# Substitutions in a nanobody against a Pleurotus inhibitor I9 domain

The target was an inhibitor I9 domain-containing protein from the mushroom genus Pleurotus, and the sequence used may represent a single domain of it. The binder, a nanobody, was modelled against a site made of β-strands and neighbouring loops.

Target sequence: MHVGHFIILFKPHVSLPEVKEYAKQILHQGGEITHEFDFIKGFAAALTDQSLQTLQSLRDNDIVDSIEPDQRVTTQG

Starting nanobody: QVQLQESGGGLVQPGGSLRLSCAASGSTFSPDLMGWYRQPPGKQREWVATISLLGRKFYADSVKGRFAISRDNAKNTVYLQMNDLKPEDTAVYYCNALLGNRHSWGQGTQVTVSS

In silico complex, binder last:
Amino acid sequence: MHVGHFIILFKPHVSLPEVKEYAKQILHQGGEITHEFDFIKGFAAALTDQSLQTLQSLRDNDIVDSIEPDQRVTTQG
Amino acid sequence: QVQLQESGGGLVQPGGSLRLSCAASGSTFSPDLMGWYRQPPGKQREWVATISLLGRKFYADSVKGRFAISRDNAKNTVYLQMNDLKPEDTAVYYCNALLGNRHSWGQGTQVTVSS
């Protein structure tokens, strides 16, 4: 069950392969990647409680730069 | 769809400055990402800078320290302050916005840096 839709942006030092591995982790945790960005490191995703906690931990460890609510996508419907 | 209108391009000498503006209309929501791309003569369009809704800023290596992106969410407008301009900055500059997993593009504004 998704808790919302978010824009996730990664720190510059994180490699593109690492970003893709984190996206796979989000999928394994029941999340959904809705859009992958072409030019900056990040993606839009629908997150579960678990996948949101994972990304918050990555932000605390200087891997994720920001987790921002997706303005257009309806949250819990 | 979001409609984007760029302004502020022109001719400037090397070392000079320009400020580009891009206003977004056609939606009640502020875009999640706004940014600037450029297409130099005879080359592919390349990314320049992006700013998120909460103000996180990202720059291509070629412009870091010279360009500054900002946005005014009340006006749904993104700005690009371009300082220390070089001939290689000559390009058509395009505004881009991401809202609802869709990118919208402006028509472009010409920036020419020459003696």
């Amino acid at each position: 069950m998704h808790v919302g839709h978010f824009i996730i942006l990664f720190k510059p030092h994180v490699s593109l392969p690492e970003v893709k591995e984190y996206a796979k982790q989000i999928l394994h945790q029941g999340g959904e990647i809705t859009h992958e960005f072409d030019f900056i490191k990040g993606f839009a995703a629908a997150l579960t409680d678990q996948s949101l906690q994972t990304l918050q931990s990555l932000r605390d460890n200087d891997i994720v730069d920001s987790i921002e609510p997706d303005q257009r996508v309806t949250t819990q419907g | 769809q979001v409609q984007l209108q760029e302004s502020g391009g022109g001719l400037v000498q090397p070392g000079g400055s320009l400020r580009l503006s891009c206003a977004a209309s056609g939606s009640t929501f502020s875009p999640d990402l706004m940014g600037w791309y450029r297409q130099p003569p005879g080359k592919q369009r390349e990314w320049v800078a992006t700013i998120s809704l909460l103000g996180r800023k990202f720059y291509a290596d070629s412009v870091k320290g010279r360009f500054a992106i900002s946005r005014d969410n009340a006006k749904n407008t993104v700005y690009l302050q371009m300082n220390d301009l070089k001939p290689e900055d000559t390009a058509v500059y395009y505004c881009n916005a991401l809202l609802g997993n869709r990118h919208s593009w402006g028509q472009g504004t010409q920036v020419t840096v020459s003696s």

The site combined hydrophobic target residues (Ile7, Leu9, Phe37, Phe39, Ile40, Ala44) with acidic ones (Asp65, Glu68, Asp70) and other polar ones, including His35, Gln71 and Arg72. All effects on binding described here came from structures predicted by computer, and neither structures nor outcomes were measured in a laboratory. Each mutant was made from, and compared with, the best nanobody so far, called the reference.

1. With Arg56→Met and Leu99→Ala on the binder, predicted affinity decreased relative to the reference. Arg56 in CDR2 had formed a salt bridge with target Asp65 and rested against Ser66, while Leu99 in CDR3 only grazed the target. The mutant could not be placed reliably, so the missing charge was a plausible but unproven cause.

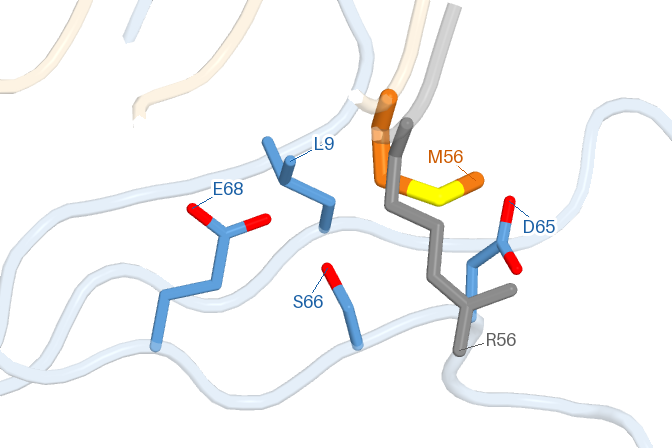
Arg56→Met near target Asp65 and Ser66, with the old side chain gray, the new one orange and target residues blue. These views use one predicted model apiece and draw its polar contacts as dashes; the text goes by what most predictions agree on, which may be fewer bonds.

2. The predicted affinity of the Phe29→Glu, Ser52→Phe mutant decreased. Phe29 in CDR1 had lain against target Gln71, and Ser52 in CDR2 had hydrogen-bonded to target Glu68. Phenylalanine has no hydroxyl for that bond, but no dependable complex emerged, and either substitution could have been responsible.

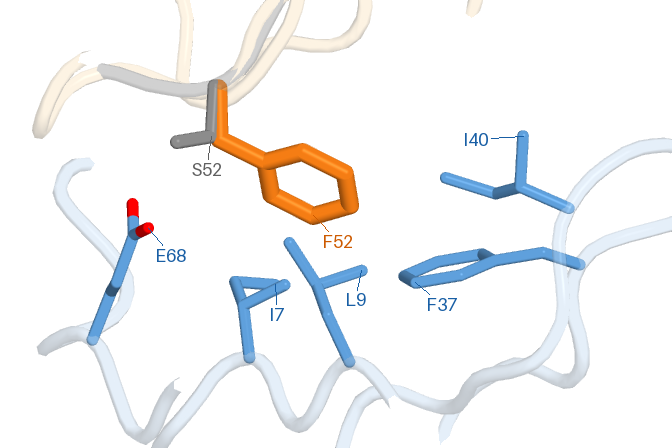
Ser52→Phe, overlaid on the reference pose, near target Ile7, Leu9 and Glu68.

3. Relative to the reference, Phe29→Thr with Ser52→Lys seemed to disfavor complex formation in the model. Lysine might appear a good partner for target Glu68, but its long chain may not fit where serine did. The binding geometry was uncertain, and the simultaneous loss of the Phe29 ring prevented a clean attribution.

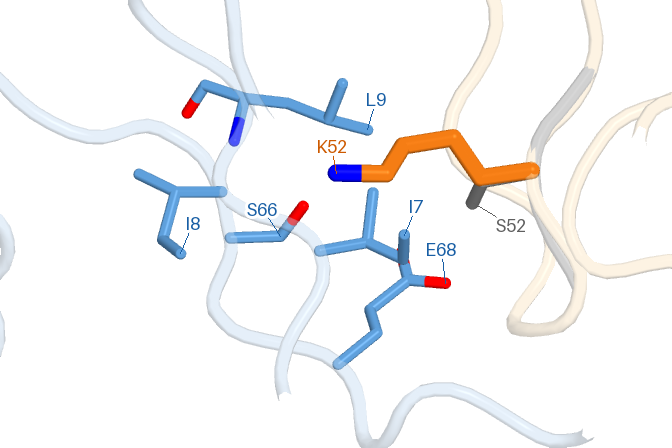
Ser52→Lys, overlaid on the reference pose, near target Leu9, Ser66 and Glu68.

4. With Arg56→Glu on the binder, predicted affinity decreased. The substitution replaced the positive partner of target Asp65 with a negative charge. No reliable arrangement was found, but exchanging attraction for repulsion was a reasonable explanation.

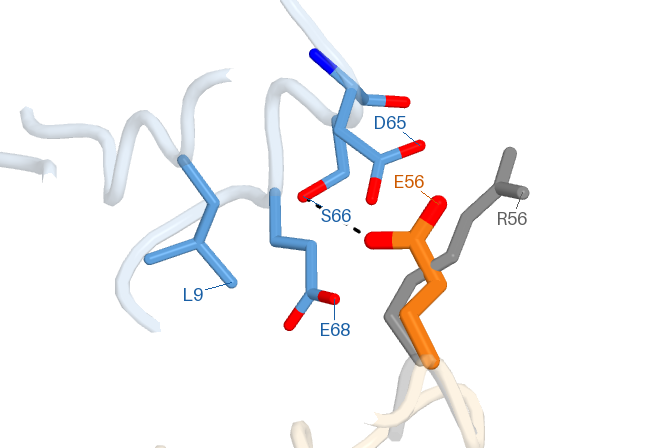
Arg56→Glu near target Asp65, Ser66 and Glu68.

5. The Ser30→Pro mutant's predicted affinity was maintained. Both residues merely brushed target Gln71 from CDR1, suggesting that this peripheral position had little to gain or lose. The substitution was not kept.

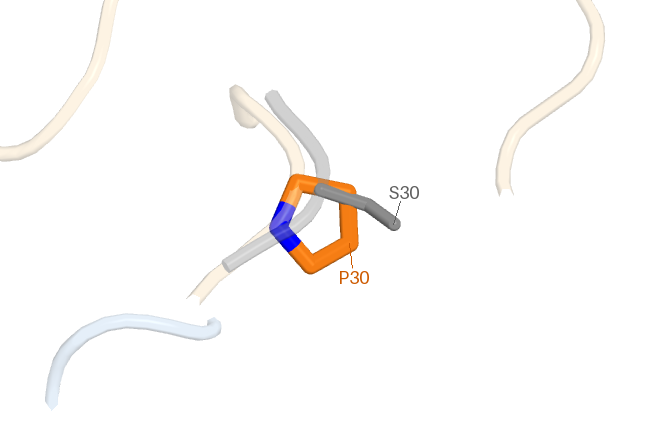
Ser30→Pro, with no target residue near enough to be drawn.

6. Relative to the reference, Thr50→Phe was predicted to disfavor complex formation. Thr50 in CDR2 had sat against target Ile40. A hydrophobic neighbour does not guarantee room for a ring, and crowding may explain why the mutant had no well-defined placement.

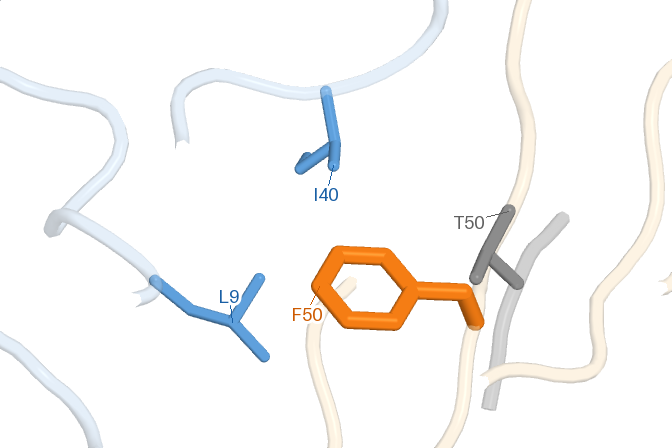
Thr50→Phe near target Leu9 and Ile40.

7. With Leu54→Ile on the binder, computed affinity fell. Leu54 in CDR2 had leaned on target Glu68 and hydrogen-bonded to it through the binder's backbone. Isoleucine branches closer to the backbone and might have disturbed that arrangement, although the model was too uncertain to show this.

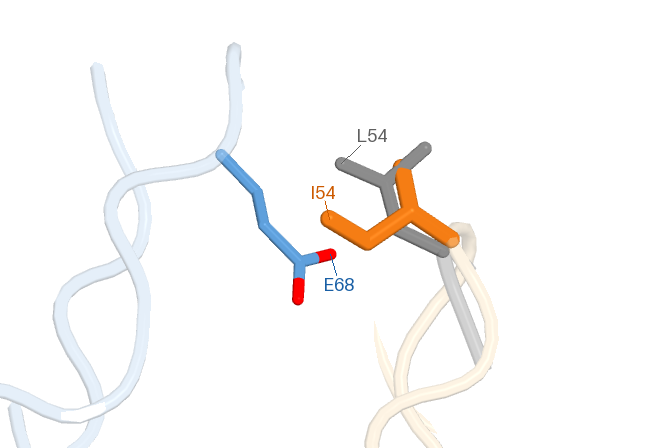
Leu54→Ile beside target Glu68.

8. The predicted affinity of the Asp32→Asn, Ser52→Leu mutant decreased. Asp32 in CDR1 had touched target Ile7 and bonded to the backbone of Gln71, but lay close to the like charge of Asp70. Any relief from neutralizing it may have been outweighed by losing the Ser52 hydroxyl. The complex was poorly defined, and the two effects could not be separated.

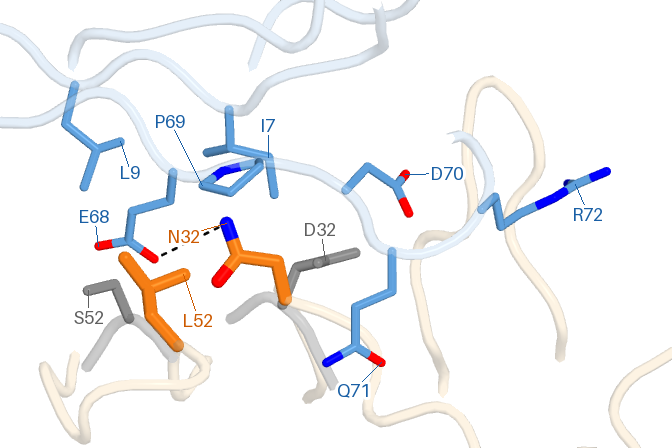
Asp32→Asn and Ser52→Leu near target Ile7, Glu68, Asp70 and Gln71.

9. In the model, Leu99→Met seemed to leave complex formation unaffected. Leucine had scarcely reached target Gln71 and Arg72, whereas methionine settled against Arg72. That contact apparently added little, and leucine stayed.

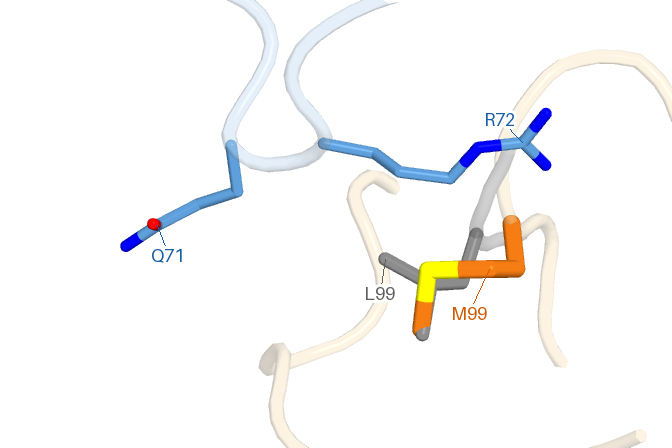
Leu99→Met near target Gln71 and Arg72.

10. With Leu54→Tyr on the binder, predicted affinity decreased relative to the reference. A larger, hydroxyl-bearing ring replaced the leucine beside target Glu68. Without a trustworthy structure, the contacts could not explain the loss.

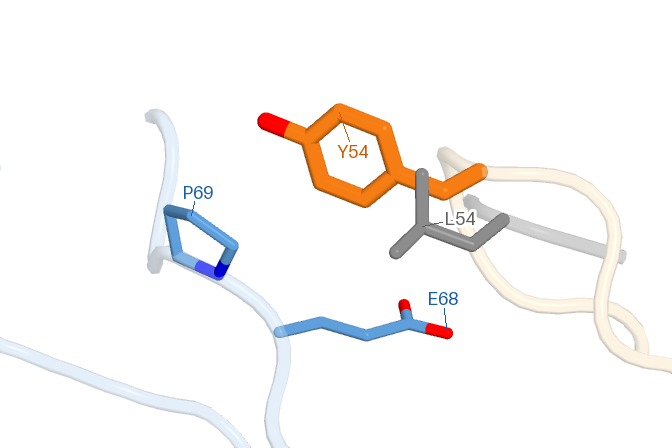
Leu54→Tyr near target Glu68 and Pro69.

11. The Leu33→Asn mutant's computed affinity decreased. Leu33 in CDR1 had nestled against target Phe37 and Ile40. A polar amide pays a cost for shedding water against such nonpolar groups, a likely reason for the loss, though the mutant's position remained unresolved.

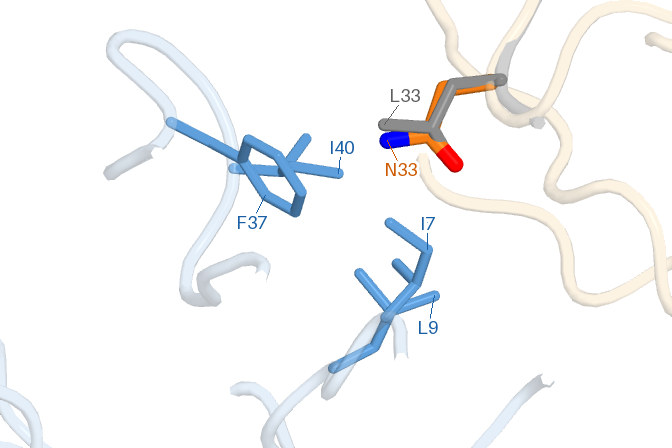
Leu33→Asn, overlaid on the reference pose, near target Phe37 and Ile40.

12. Relative to the reference, Leu54→Tyr with Leu99→Thr was predicted to disfavor complex formation. No convincing complex resulted. Tyrosine alone had already been unfavorable, and threonine at the edge of the interface did not rescue it. The starting nanobody remained the reference.

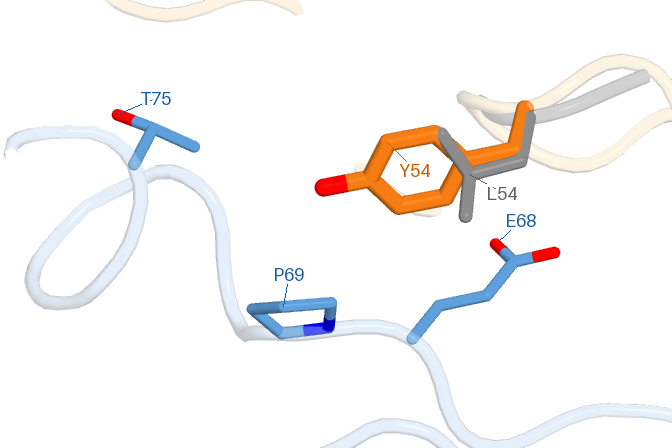
Leu54→Tyr near target Glu68, Pro69 and Thr75.

13. With Leu98→Phe on the binder, predicted affinity increased greatly. Leucine in this CDR3 position had contacted target His35 and Phe37. Phenylalanine kept both and also reached Ile7 and Ala44, probably covering the hydrophobic surface more completely. Binder Asn101 meanwhile traded its contact with target His35 for hydrogen bonds to Thr34. This mutant became the reference.

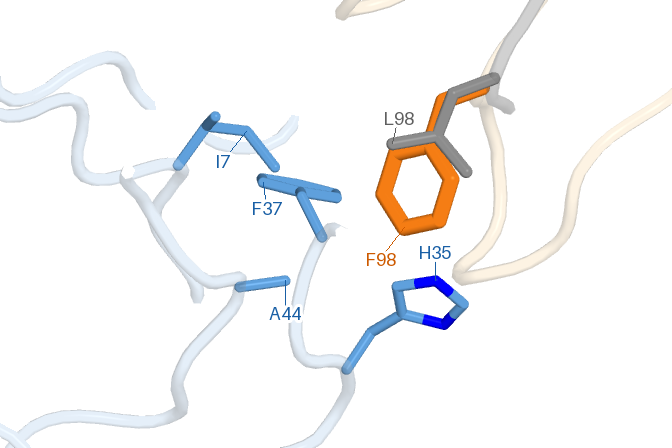
Leu98→Phe among target Ile7, His35, Phe37 and Ala44.

14. The Asp32→Ser mutant's predicted affinity increased. Serine preserved the contact with target Ile7 and the bond to the Gln71 backbone, and it hydrogen-bonded to Asp70, apparently turning a repulsion into an attraction. In CDR3, Leu99 now pressed against target Gln71, and binder Gly100 made a backbone-to-backbone hydrogen bond with the same residue. The substitution was carried forward.

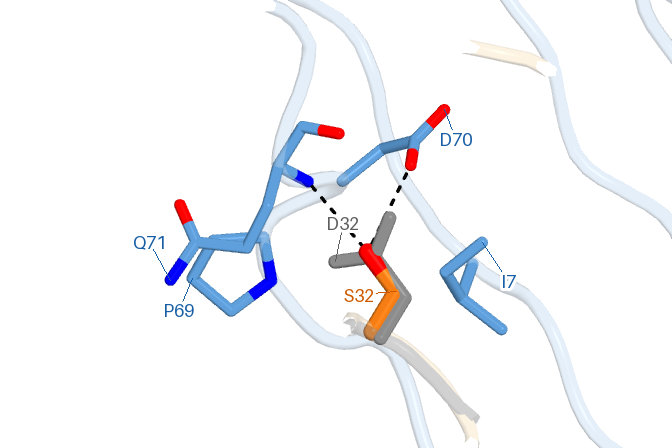
Asp32→Ser near target Ile7, Asp70 and Gln71.

15. Relative to the reference, Leu33→Met with Thr50→Ser seemed to favor complex formation in the model. Met33 still met target Phe37 and Ile40, and Ser50 still met Ile40. Binder Arg56 gained contact with target Leu9 and a hydrogen bond to the Asp65 backbone, while framework Trp47 lost touch with target Ile40. The interface may have settled into a better fit, but neither substitution could be credited alone. Both were kept.

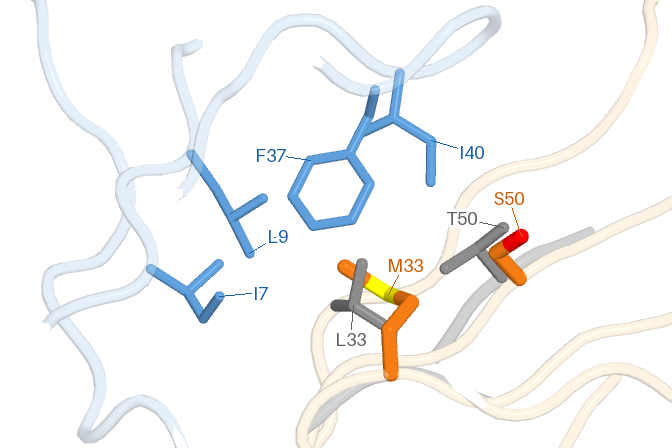
Leu33→Met and Thr50→Ser near target Leu9, Phe37 and Ile40.

16. With Phe98→Leu on the binder, predicted affinity decreased sharply. Leucine fell short of target Ile7 and Ala44, and the binder also lost its Ser50 contact with target Ile40 and its Gly100 bond to target Gln71. This reversal supported the inference that the ring's reach mattered, and phenylalanine stayed.

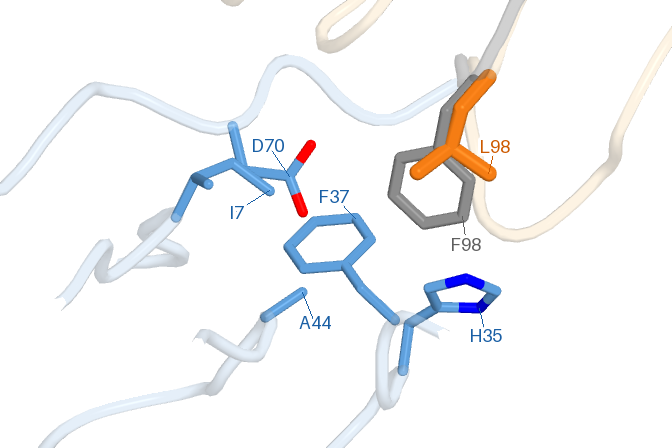
Phe98→Leu among target Ile7, His35, Phe37 and Ala44.

17. The predicted affinity of the Ser32→Asn, Gly100→Tyr mutant decreased greatly. Asn32 bonded to the backbone of target Pro69 in place of serine's bonds to Asp70 and Gln71. Tyr100 lay against target Arg72 but lacked glycine's backbone bond to Gln71, and binder Met33 exchanged target Phe37 for Leu9. Disrupted hydrogen bonding probably contributed, though each substitution's share was unknown.

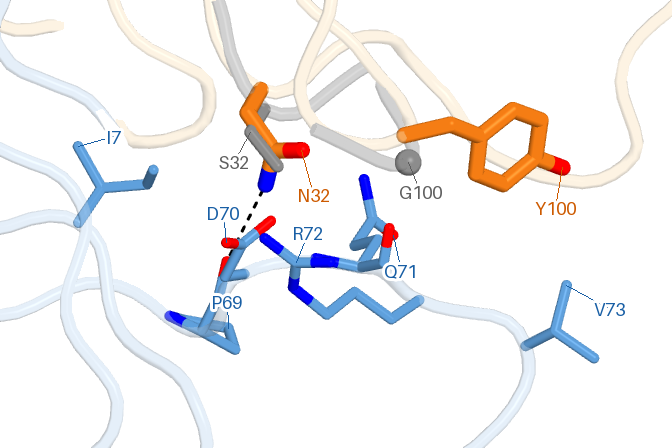
Ser32→Asn and Gly100→Tyr near target Pro69, Asp70, Gln71 and Arg72.

18. Relative to the reference, Leu54→Phe was predicted to leave complex formation about unchanged. Phenylalanine retained both interactions with target Glu68 and added contact with Pro69, while binder Ser50 parted from target Ile40, perhaps offsetting the gain. Tyrosine had been tried in an earlier reference, so its poorer result could not be blamed on the hydroxyl alone. Leucine was retained.

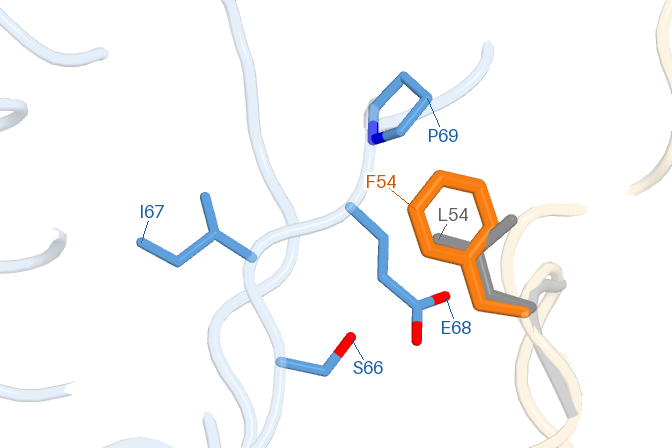
Leu54→Phe near target Glu68 and Pro69.

The best design was mutant 15, which carried Asp32→Ser, Leu33→Met, Thr50→Ser and Leu98→Phe. Its interface was modelled with confidence, and its predicted binding was far better than that of the starting nanobody.

Final nanobody: QVQLQESGGGLVQPGGSLRLSCAASGSTFSPSMMGWYRQPPGKQREWVASISLLGRKFYADSVKGRFAISRDNAKNTVYLQMNDLKPEDTAVYYCNAFLGNRHSWGQGTQVTVSS

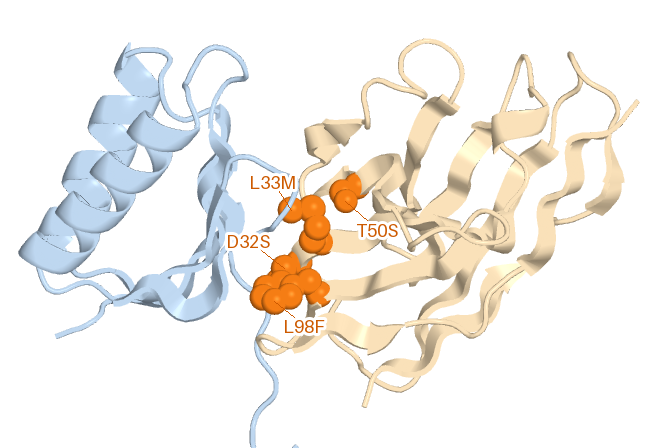
The final complex, with the target pale blue, the binder pale orange and side chains that differ from the start as orange spheres.

For this target, the predictions most clearly favored phenylalanine at binder position 98, spanning target Ile7, His35, Phe37 and Ala44, and a small, neutral hydrogen-bonding serine at 32, facing target Asp70. Around target Phe37 and Ile40, they favored a hydrophobic residue at binder position 33 and a small one at 50, with methionine and serine the best pair tried. The preferred CDR2 kept Arg56 for target Asp65, and Ser52 and the backbone of positions 53 and 54 for target Glu68. Framework Tyr37 and Trp47 covered target Phe39 but were never varied.

The predictions disfavored acidic residues at binder positions 32 and 56, asparagine at 33, a bulky ring at 50 and, in the starting nanobody, isoleucine or tyrosine at 54. Replacing Phe29 or enlarging Ser52 or Gly100 also looked unfavorable, although that evidence came only from double mutants.